Q: The target is a bacterial PIN domain-containing protein.

Target sequence: MRLVTEVVIDASALLAFLKGEERALNELEEILPKALISSVNFCEVATILGGLGMPKEIIEEVVEETVGKIVSFDDSQALIAADLRHLTKPYGLSLGDRACLALGLTYKLPVYTADKIWKKIDIDIPIELIR

Starting binder: EEEEERYRRFKEKIYSILRRFKKSLRNGGDNEDEFLEEIRVVVEENFSEYLAEIFFRIFKALLRILKRRVLRARDDDDDDDDDD

The predicted pose of the binder on its target:
Amino acid sequence: MRLVTEVVIDASALLAFLKGEERALNELEEILPKALISSVNFCEVATILGGLGMPKEIIEEVVEETVGKIVSFDDSQALIAADLRHLTKPYGLSLGDRACLALGLTYKLPVYTADKIWKKIDIDIPIELIR
Amino acid sequence: EEEEERYRRFKEKIYSILRRFKKSLRNGGDNEDEFLEEIRVVVEENFSEYLAEIFFRIFKALLRILKRRVLRARDDDDDDDDDD
């Protein structure tokens, strides 16, 4: 049976869920199994969990079982992320943030984030804020 | 050396718990609390009280997702009977 992927998430949304924040638990439980995350955002999550002392292999298991798929950041996505700099620089979005948005544009999927500032970006995909 | 061995044993115990939890769910088990208790013991054995609580919350969130994923897969599965 084919997996259906319906959304993209950023590192902030995934971390809020993993940390057990109640809003994230309730809002993301149905979404995360259907979510894509960029390998760049996976790196950000792994950096934080590793800093807490979690073994690399456990980090990988946690993320792979929580989200639907980790997607490699390729050169096509990189060019899209580069183009996003004009839209995103005024709001201080990092390369990792642009990688997330580039993934959303690539698959034409809505992007879920815990960061309110993303709602201000004029981009041709829905931005959903977890509450 | 001792840290590496502790790290390896932590990994093995967590993997064992997760694998058994997933199998239990596929067989219709409803014993999440027992697996959470196993996880709590393992994280408390390996980390300070502060870090153990953080890791416990992370694994609890993971079990919540695993339960939903496994139960959804059972509902979608039209294969022949899964009873042992």
């Amino acid at each position: 049976m084919r997996l259906v992927t319906e959304v993209v998430i950023d590192a902030s949304a995934l971390l809020a869920f993993l940390k057990g924040e109640e809003r994230a638990l309730n809002e993301l439980e149905e979404i995360l199994p259907k979510a894509l995350i960029s390998s760049v955002n996976f790196c950000e999550v792994a950096t934080i969990l590793g800093g807490l002392g979690m073994p690399k292999e456990i980090i990988e298991e946690v993320v792979e079982e929580t989200v639907g798929k980790i997607v490699s950041f390729d050169d096509s996505q990189a060019l899209i992320a580069a183009d996003l700099r004009h839209l995103t620089k005024p709001y201080g979005l990092s390369l990792g943030d642009r990688a997330c948005l580039a993934l959303g544009l690539t698959y034409k999927l809505p992007v879920y984030t815990a960061d309110k500032i993303w709602k201000k970006i004029d981009i041709d995909i829905p931005i959903e804020l977890i509450r | 050396e001792e840290e590496e061995e502790r790290y390896r044993r932590f990994k093995e115990k967590i993997y064992s718990i997760l694998r058994r939890f997933k199998k239990s769910l596929r067989n219709g088990g409803d014993n999440e609390d027992e697996f959470l208790e196993e996880i709590r013991v393992v994280v408390e054995e390996n980390f300070s009280e502060y870090l153990a609580e953080i890791f416990f919350r992370i694994f609890k969130a993971l079990l919540r997702i695993l339960k939903r994923r496994v139960l959804r897969a059972r509902d979608d599965d039209d294969d022949d009977d899964d009873d042992d």

A: Every structure and binding change discussed here is a computational prediction, not an observation.

Q: Consider mutating the binder from Y to T at position 15 and F to V at position 59. Does that raise, lower, or preserve binding?

A: It lowers predicted binding sharply. Binder Y15 lies against target E57, I58 and E61 and hydrogen-bonds to the E57 backbone, while binder F59 meets target I58. The mutant cannot be placed reliably, perhaps because the smaller side chains leave that patch uncovered. The starting design remains the incumbent, the best so far, on which each mutant is built.

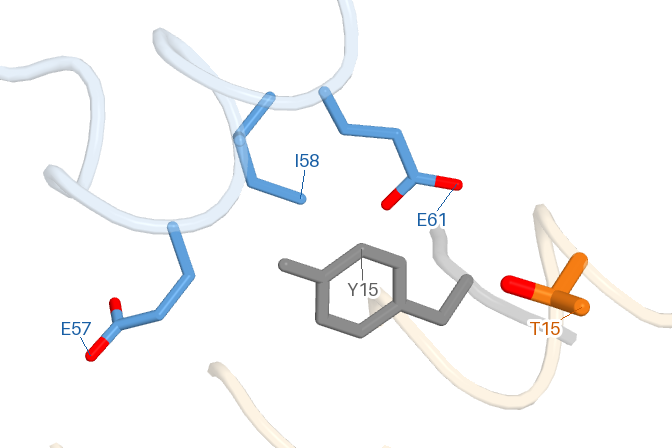
Y to T at position 15, with the old side chain gray, the new one orange, and target E57, I58 and E61 blue. Only one of the repeated predictions is pictured each time, with dashes for its possible hydrogen bonds; the text counts only contacts that most of the models share.

Q: What verdict would you give F to M at position 10 with L to F at position 18?

A: Unfavourable; predicted binding falls a long way. In the incumbent, F10 rests on target P55 and binder L18 grazes target E61. The mutant has no dependable bound structure, so contacts cannot tell us which mutation matters.

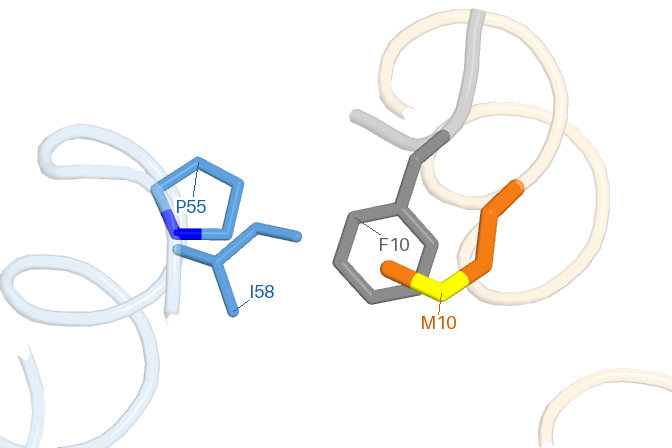
F to M at position 10, beside target P55 and I58.

Q: Does I to M at position 54 with I to L at position 65 weaken or strengthen binding?

A: It is predicted to weaken it greatly. Binder position 54 makes fuller contact with target L52, while position 65 keeps target F17, E29, P33 and T66 but loses L32. Isoleucine's branching may fit that largely hydrophobic pocket better, though neither mutation is tested alone.

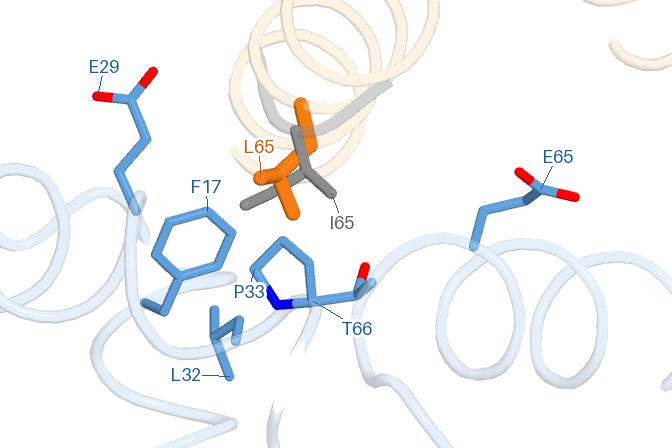
I to L at position 65, among target F17, E29, L32, P33 and T66.

Q: Tell me plainly whether K to Q at position 22 with F to L at position 55 helps or harms binding.

A: It harms predicted binding badly. Binder K22 forms a salt bridge with target E65, and F55 covers target L52, G53 and M54. Removing both the charge and the broad ring may be why the mutant finds no convincing placement.

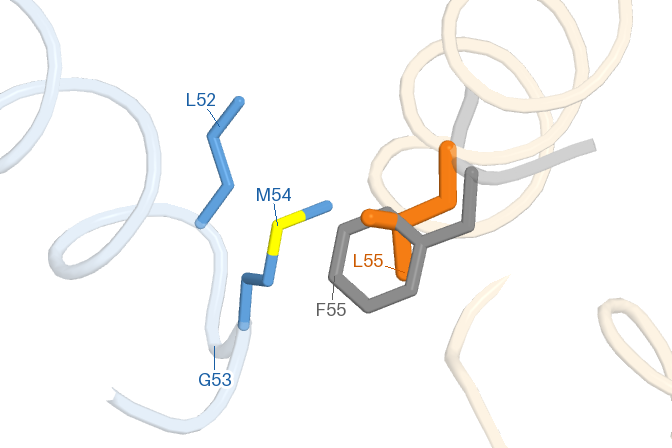
F to L at position 55, beside target L52, G53 and M54.

Q: Consider F to N at position 59, R to H at position 68 and D to Y at position 76. Is binding raised, lowered, or preserved?

A: Lowered steeply, in the prediction. Binder F59 contacts target I58, R68 forms salt bridges with target E29 and E30, and D76 has no steady partner. The mutant's placement is uncertain, but it plausibly sacrifices both hydrophobic contact and charge pairing.

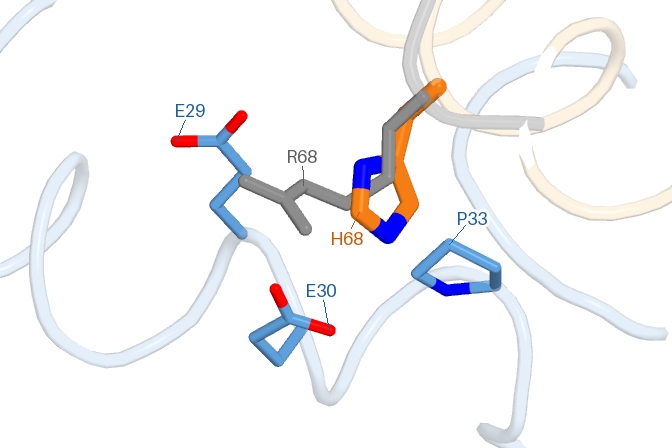
R to H at position 68, overlaid on the incumbent's pose near target E29, E30 and P33.

Q: What is your verdict on L to M at position 51 with F to W at position 59?

A: Unfavourable; computed binding drops heavily. Binder L51 sits against target L52, and F59 against target I58. Tryptophan may be too bulky there, but without a trustworthy mutant pose that remains a guess.

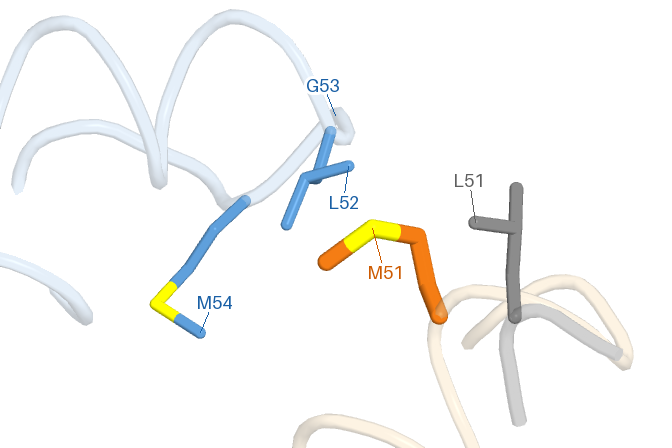
L to M at position 51, near target L52, G53 and M54.

Q: Do I to R at position 14, F to M at position 55 and R to I at position 57 weaken or strengthen binding?

A: They weaken predicted binding severely. Binder I14 contacts target I58, F55 spans target L52 to M54, and R57 brushes target L18 and K19. No clear binding mode emerges for the mutant; putting a charge against a hydrophobic patch may contribute.

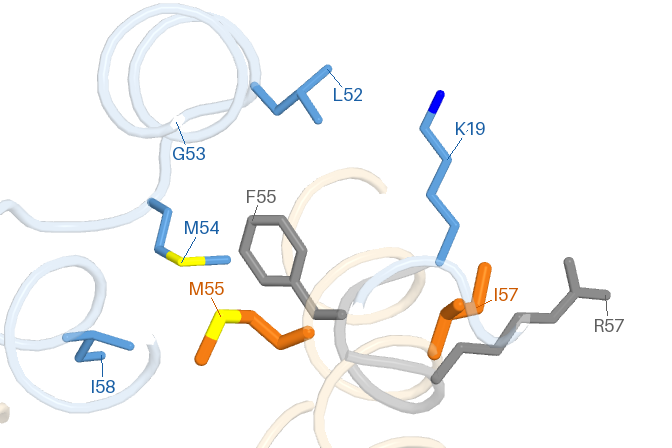
F to M at position 55 and R to I at position 57, with target K19, L52, G53, M54 and I58.

Q: Does R to K at position 69 with R to V at position 72 help or harm?

A: It helps predicted binding, and this mutant becomes the incumbent. Binder R69 hydrogen-bonds to the backbones of target E65 and V67; lysine keeps only the E65 bond but adds a salt bridge to that residue. Valine at 72 gives up a salt bridge with target E30, but touches target M1 and removes a positive charge near target K34. Better charge matching at either position could explain the gain.

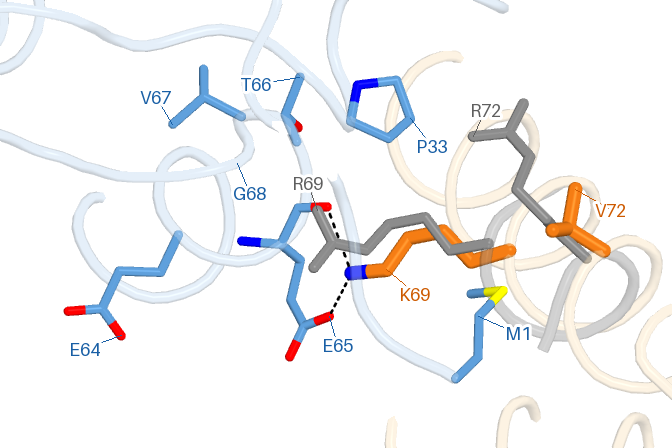
R to K at position 69 and R to V at position 72, with target M1, P33, E65 and V67.

Q: Consider Y to V at position 15, I to Y at position 65 and A to W at position 73. Does binding rise, fall, or hold?

A: It is predicted to fall sharply. Binder V15 only skims target I58, losing tyrosine's broad contact, and W73 finds no steady partner. Y65 adds a hydrogen bond to the target T66 backbone, but binder A61 loses target F17 and L18, suggesting that the larger ring pushes its neighbours away.

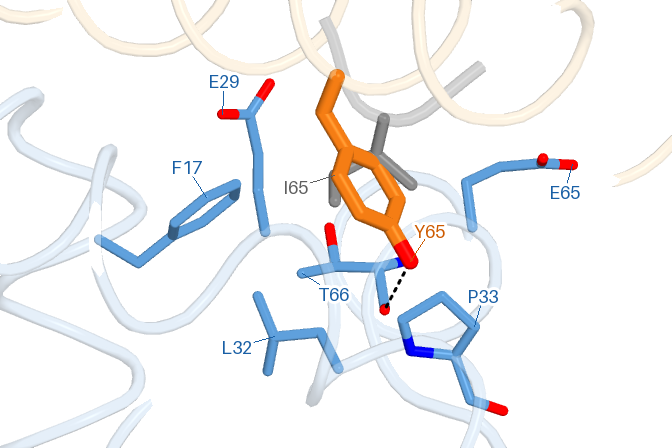
I to Y at position 65, among target F17, E29, L32, P33 and T66.

Q: How would you judge K to S at position 11 with F to Y at position 47?

A: Favourable; predicted binding goes up, and both mutations join the incumbent. Serine keeps contact with target I58 but gives up lysine's contact with target P55 and salt bridge to E57. In the binder's loop, Y47 still rests on target G53 and now hydrogen-bonds to its backbone. That bond may help outweigh salt bridges lost here and elsewhere, though the mutations' effects cannot be separated.

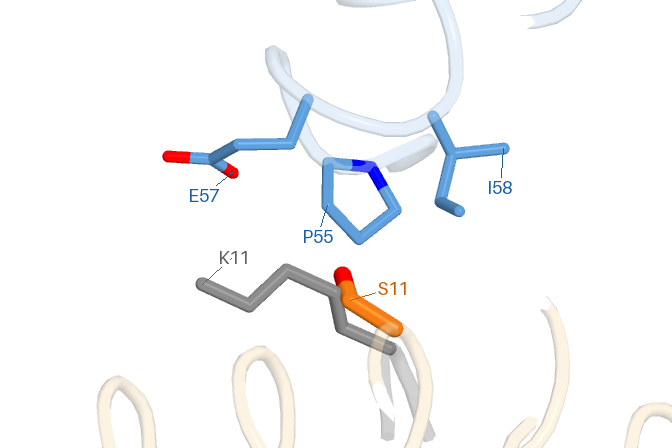
K to S at position 11, beside target P55, E57 and I58.

Q: Does Y to G at position 7 with A to Y at position 61 weaken or strengthen binding?

A: It weakens modelled binding greatly. Glycine loses most of the contact with target P55 and may loosen the helix. Binder A61 tucks against target F17 and L18, whereas tyrosine only grazes target F17 and L25. Binder R64 also loses packing against target L25 and E29, which suggests crowding.

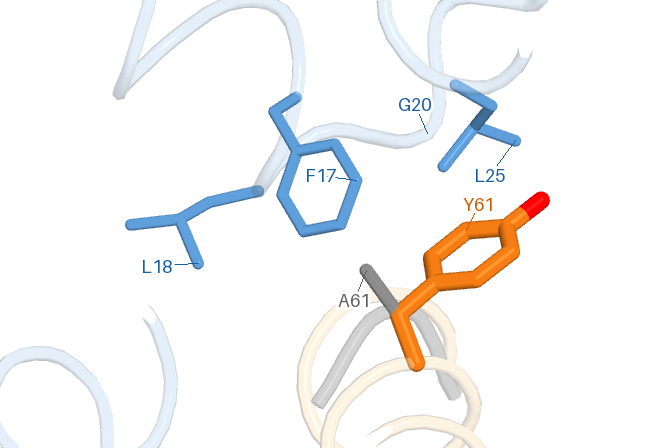
A to Y at position 61, near target F17, L18, G20 and L25.

Q: Tell me plainly whether S to R at position 11, L to Y at position 62 and K to N at position 69 help or harm.

A: They do heavy harm to predicted binding. R11 regains a salt bridge with target E57, and binder Y62 adds a hydrogen bond to target E61. However, binder positions 69 and 22 lose their salt bridges to target E65, and binder I58 and I65 lose target V62 and P33, respectively. Those losses may outweigh the new polar contacts.

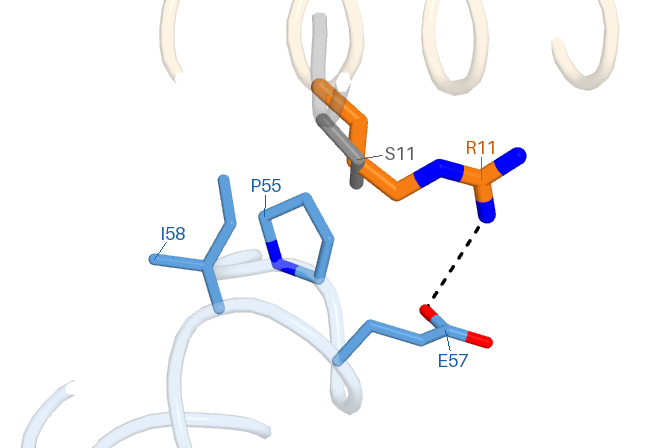
S to R at position 11, beside target P55, E57 and I58.

Q: Consider F to D at position 10, I to M at position 14 and K to H at position 22. Do they raise, lower, or preserve binding?

A: They lower predicted binding substantially. M14 keeps target I58 and reaches P55, but D10 loses P55 and H22 loses the salt bridge to target E65. Binder Y15 also parts from target E57. Aspartate is probably a poor substitute for a ring lying against proline.

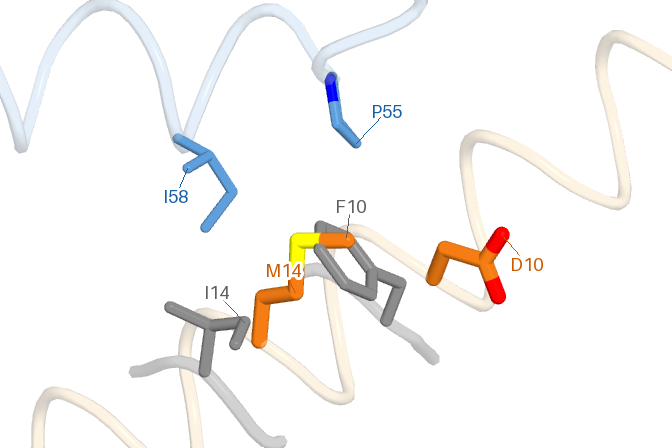
I to M at position 14 and F to D at position 10, with target P55 and I58.

Q: What verdict goes to I to V at position 14, F to D at position 59 and I to T at position 65?

A: Unfavourable; computed binding plunges. Binder positions 14 and 59 both lose target I58, T65 only brushes the pocket that isoleucine fills, and the binder shifts on the target. Smaller or more polar side chains seem unable to hold these hydrophobic sites.

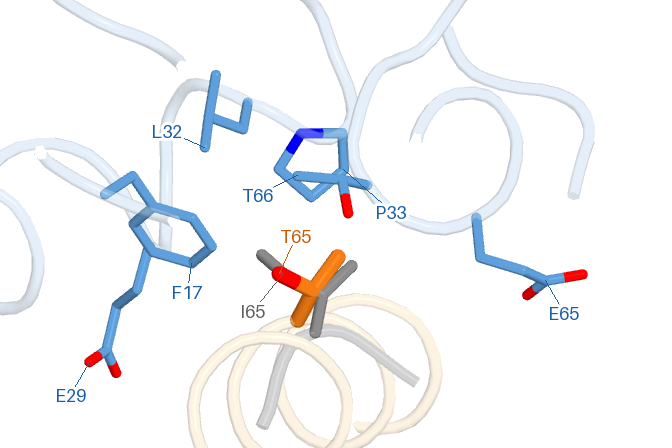
I to T at position 65, among target F17, E29, L32, P33 and T66.

Q: Does E to D at position 53 with R to D at position 57 weaken or strengthen binding?

A: Neither; predicted binding is about steady, and the incumbent stays. Before and after, binder position 53 has no stable contact and position 57 only skims target L18 and K19, which may be why even a charge reversal is tolerated.

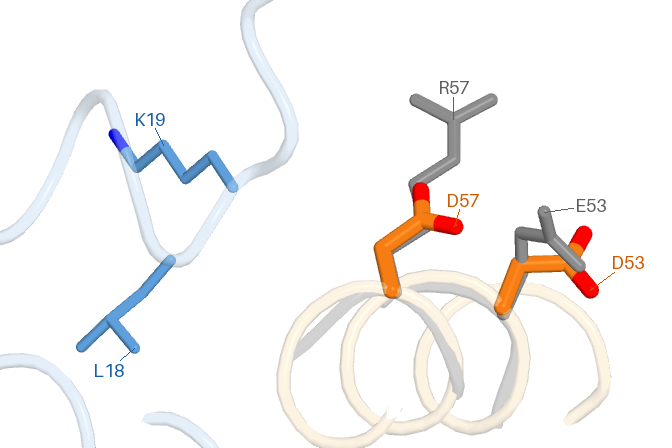
R to D at position 57 and E to D at position 53, with target L18 and K19.

Q: Do Y to W at position 7, I to M at position 58 and A to K at position 61 help or harm?

A: They harm expected binding greatly. W7 keeps target P55, M58 trades target V62 for L49, and K61 hydrogen-bonds to the target F17 and G20 backbones but leaves L18. Binder L51, F55 and R64 lose contacts too, so the larger side chains may disturb the overall fit.

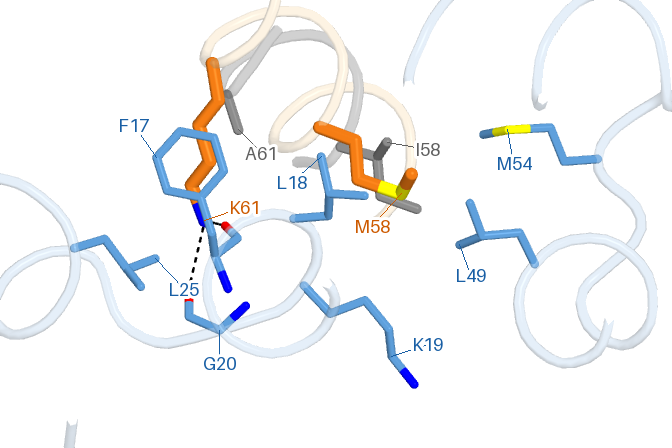
A to K at position 61 and I to M at position 58, with target F17, L18, G20, L25, L49 and M54.

Q: Consider Y to W at position 15, R to F at position 64 and K to P at position 69. What happens to binding?

A: It is predicted to drop steeply. W15 retains only light contact with target I58 and E61. F64 loses the salt bridge to target E29, and P69 loses both the salt bridge and the hydrogen bond to target E65. Proline may also distort the binder's helix.

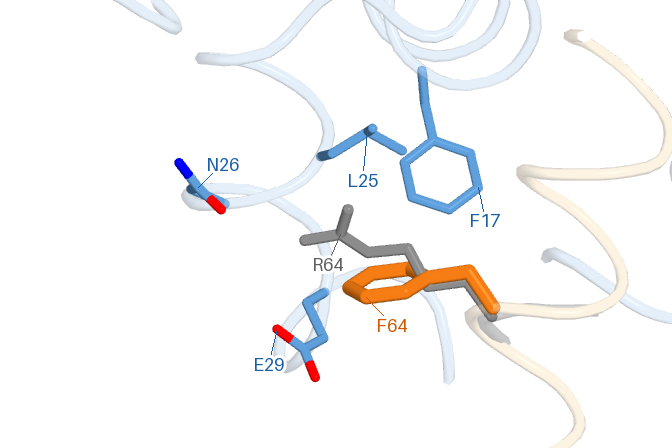
R to F at position 64, near target F17, L25, N26 and E29.

Q: What is the verdict on Y to F at position 15 with L to M at position 66?

A: Neutral; predicted binding is roughly flat, so neither is kept. F15 still lies against target E57, I58 and E61 without the backbone hydrogen bond, suggesting that tyrosine's hydroxyl is dispensable. M66 touches target E65 more lightly than leucine does.

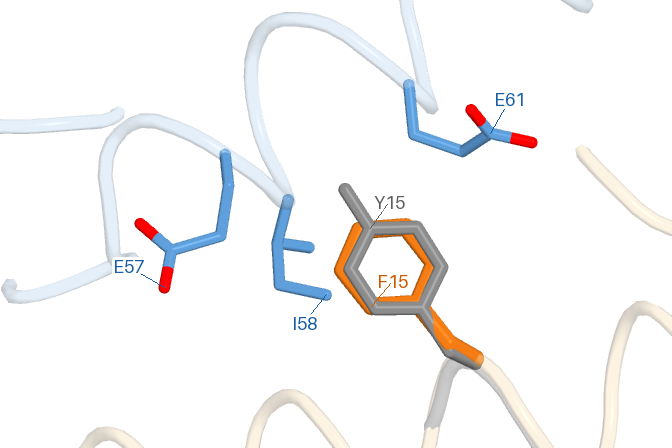
Y to F at position 15, beside target E57, I58 and E61.

Q: Do Y to L at position 15, L to I at position 51 and I to V at position 58 weaken or strengthen binding?

A: They strengthen predicted binding, giving a new incumbent. L15 loses the hydrogen bond but still covers target E57, I58 and E61. Binder I51 eases away from target L52 as binder I54 takes up that contact. V58 loses target M54, keeps L18 and V62, and forms a backbone-to-backbone hydrogen bond with target L18. The smaller valine may let the helix sit closer, though no single mutation can be credited.

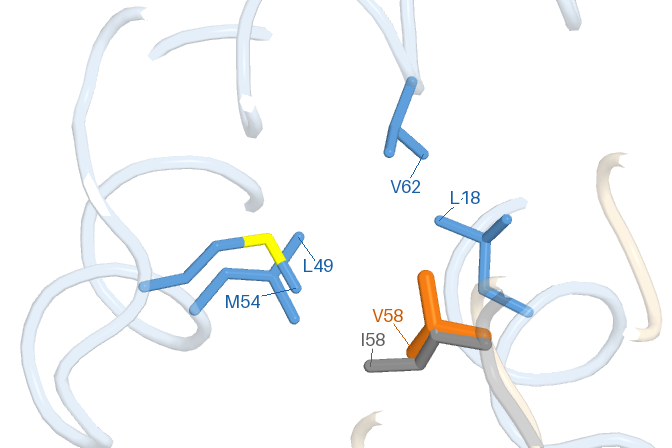
I to V at position 58, among target L18, L49, M54 and V62.

Q: Which design is best overall?

A: This incumbent, predicted to bind far better than the start. It carries S11, L15, Y47, I51, V58, K69 and V72.

Final binder: EEEEERYRRFSEKILSILRRFKKSLRNGGDNEDEFLEEIRVVVEENYSEYIAEIFFRVFKALLRILKRKVLVARDDDDDDDDDD

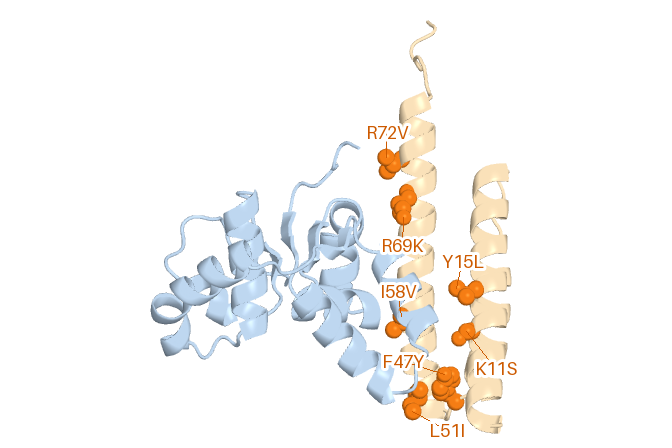
The whole final complex, with the target pale blue, the binder pale orange, and side chains that differ from the start as orange spheres.

Q: What does this target want from a binder?

A: The predictions favour closely fitted hydrophobic side chains bordered by positive charges, though mutations come in groups, so each preference is an inference. On the binder's first helix, they favour aromatic Y7 and F10 against target P55, small S11, and I14 and a leucine or six-membered ring at 15 over target I58. In the loop, Y47 offers a hydrogen bond to target G53.

On the third helix, they favour F55 across target L52 to M54, compact V58 and A61 beside target L18, F59 and L62 around target V62, and I65 in the pocket lined by target F17, L32 and P33. Binder K22 and K69 pair with target E65, while R64 and R68 pair with target E29 and E30.

They disfavour mutants that replace binder F55, F59 or I65, enlarge position 61, put charges at 10 or 14, shorten position 15 to valine or threonine, or remove the positive charge at 22, 64, 68 or 69. Extra hydrogen bonds do not appear to compensate for disturbed packing.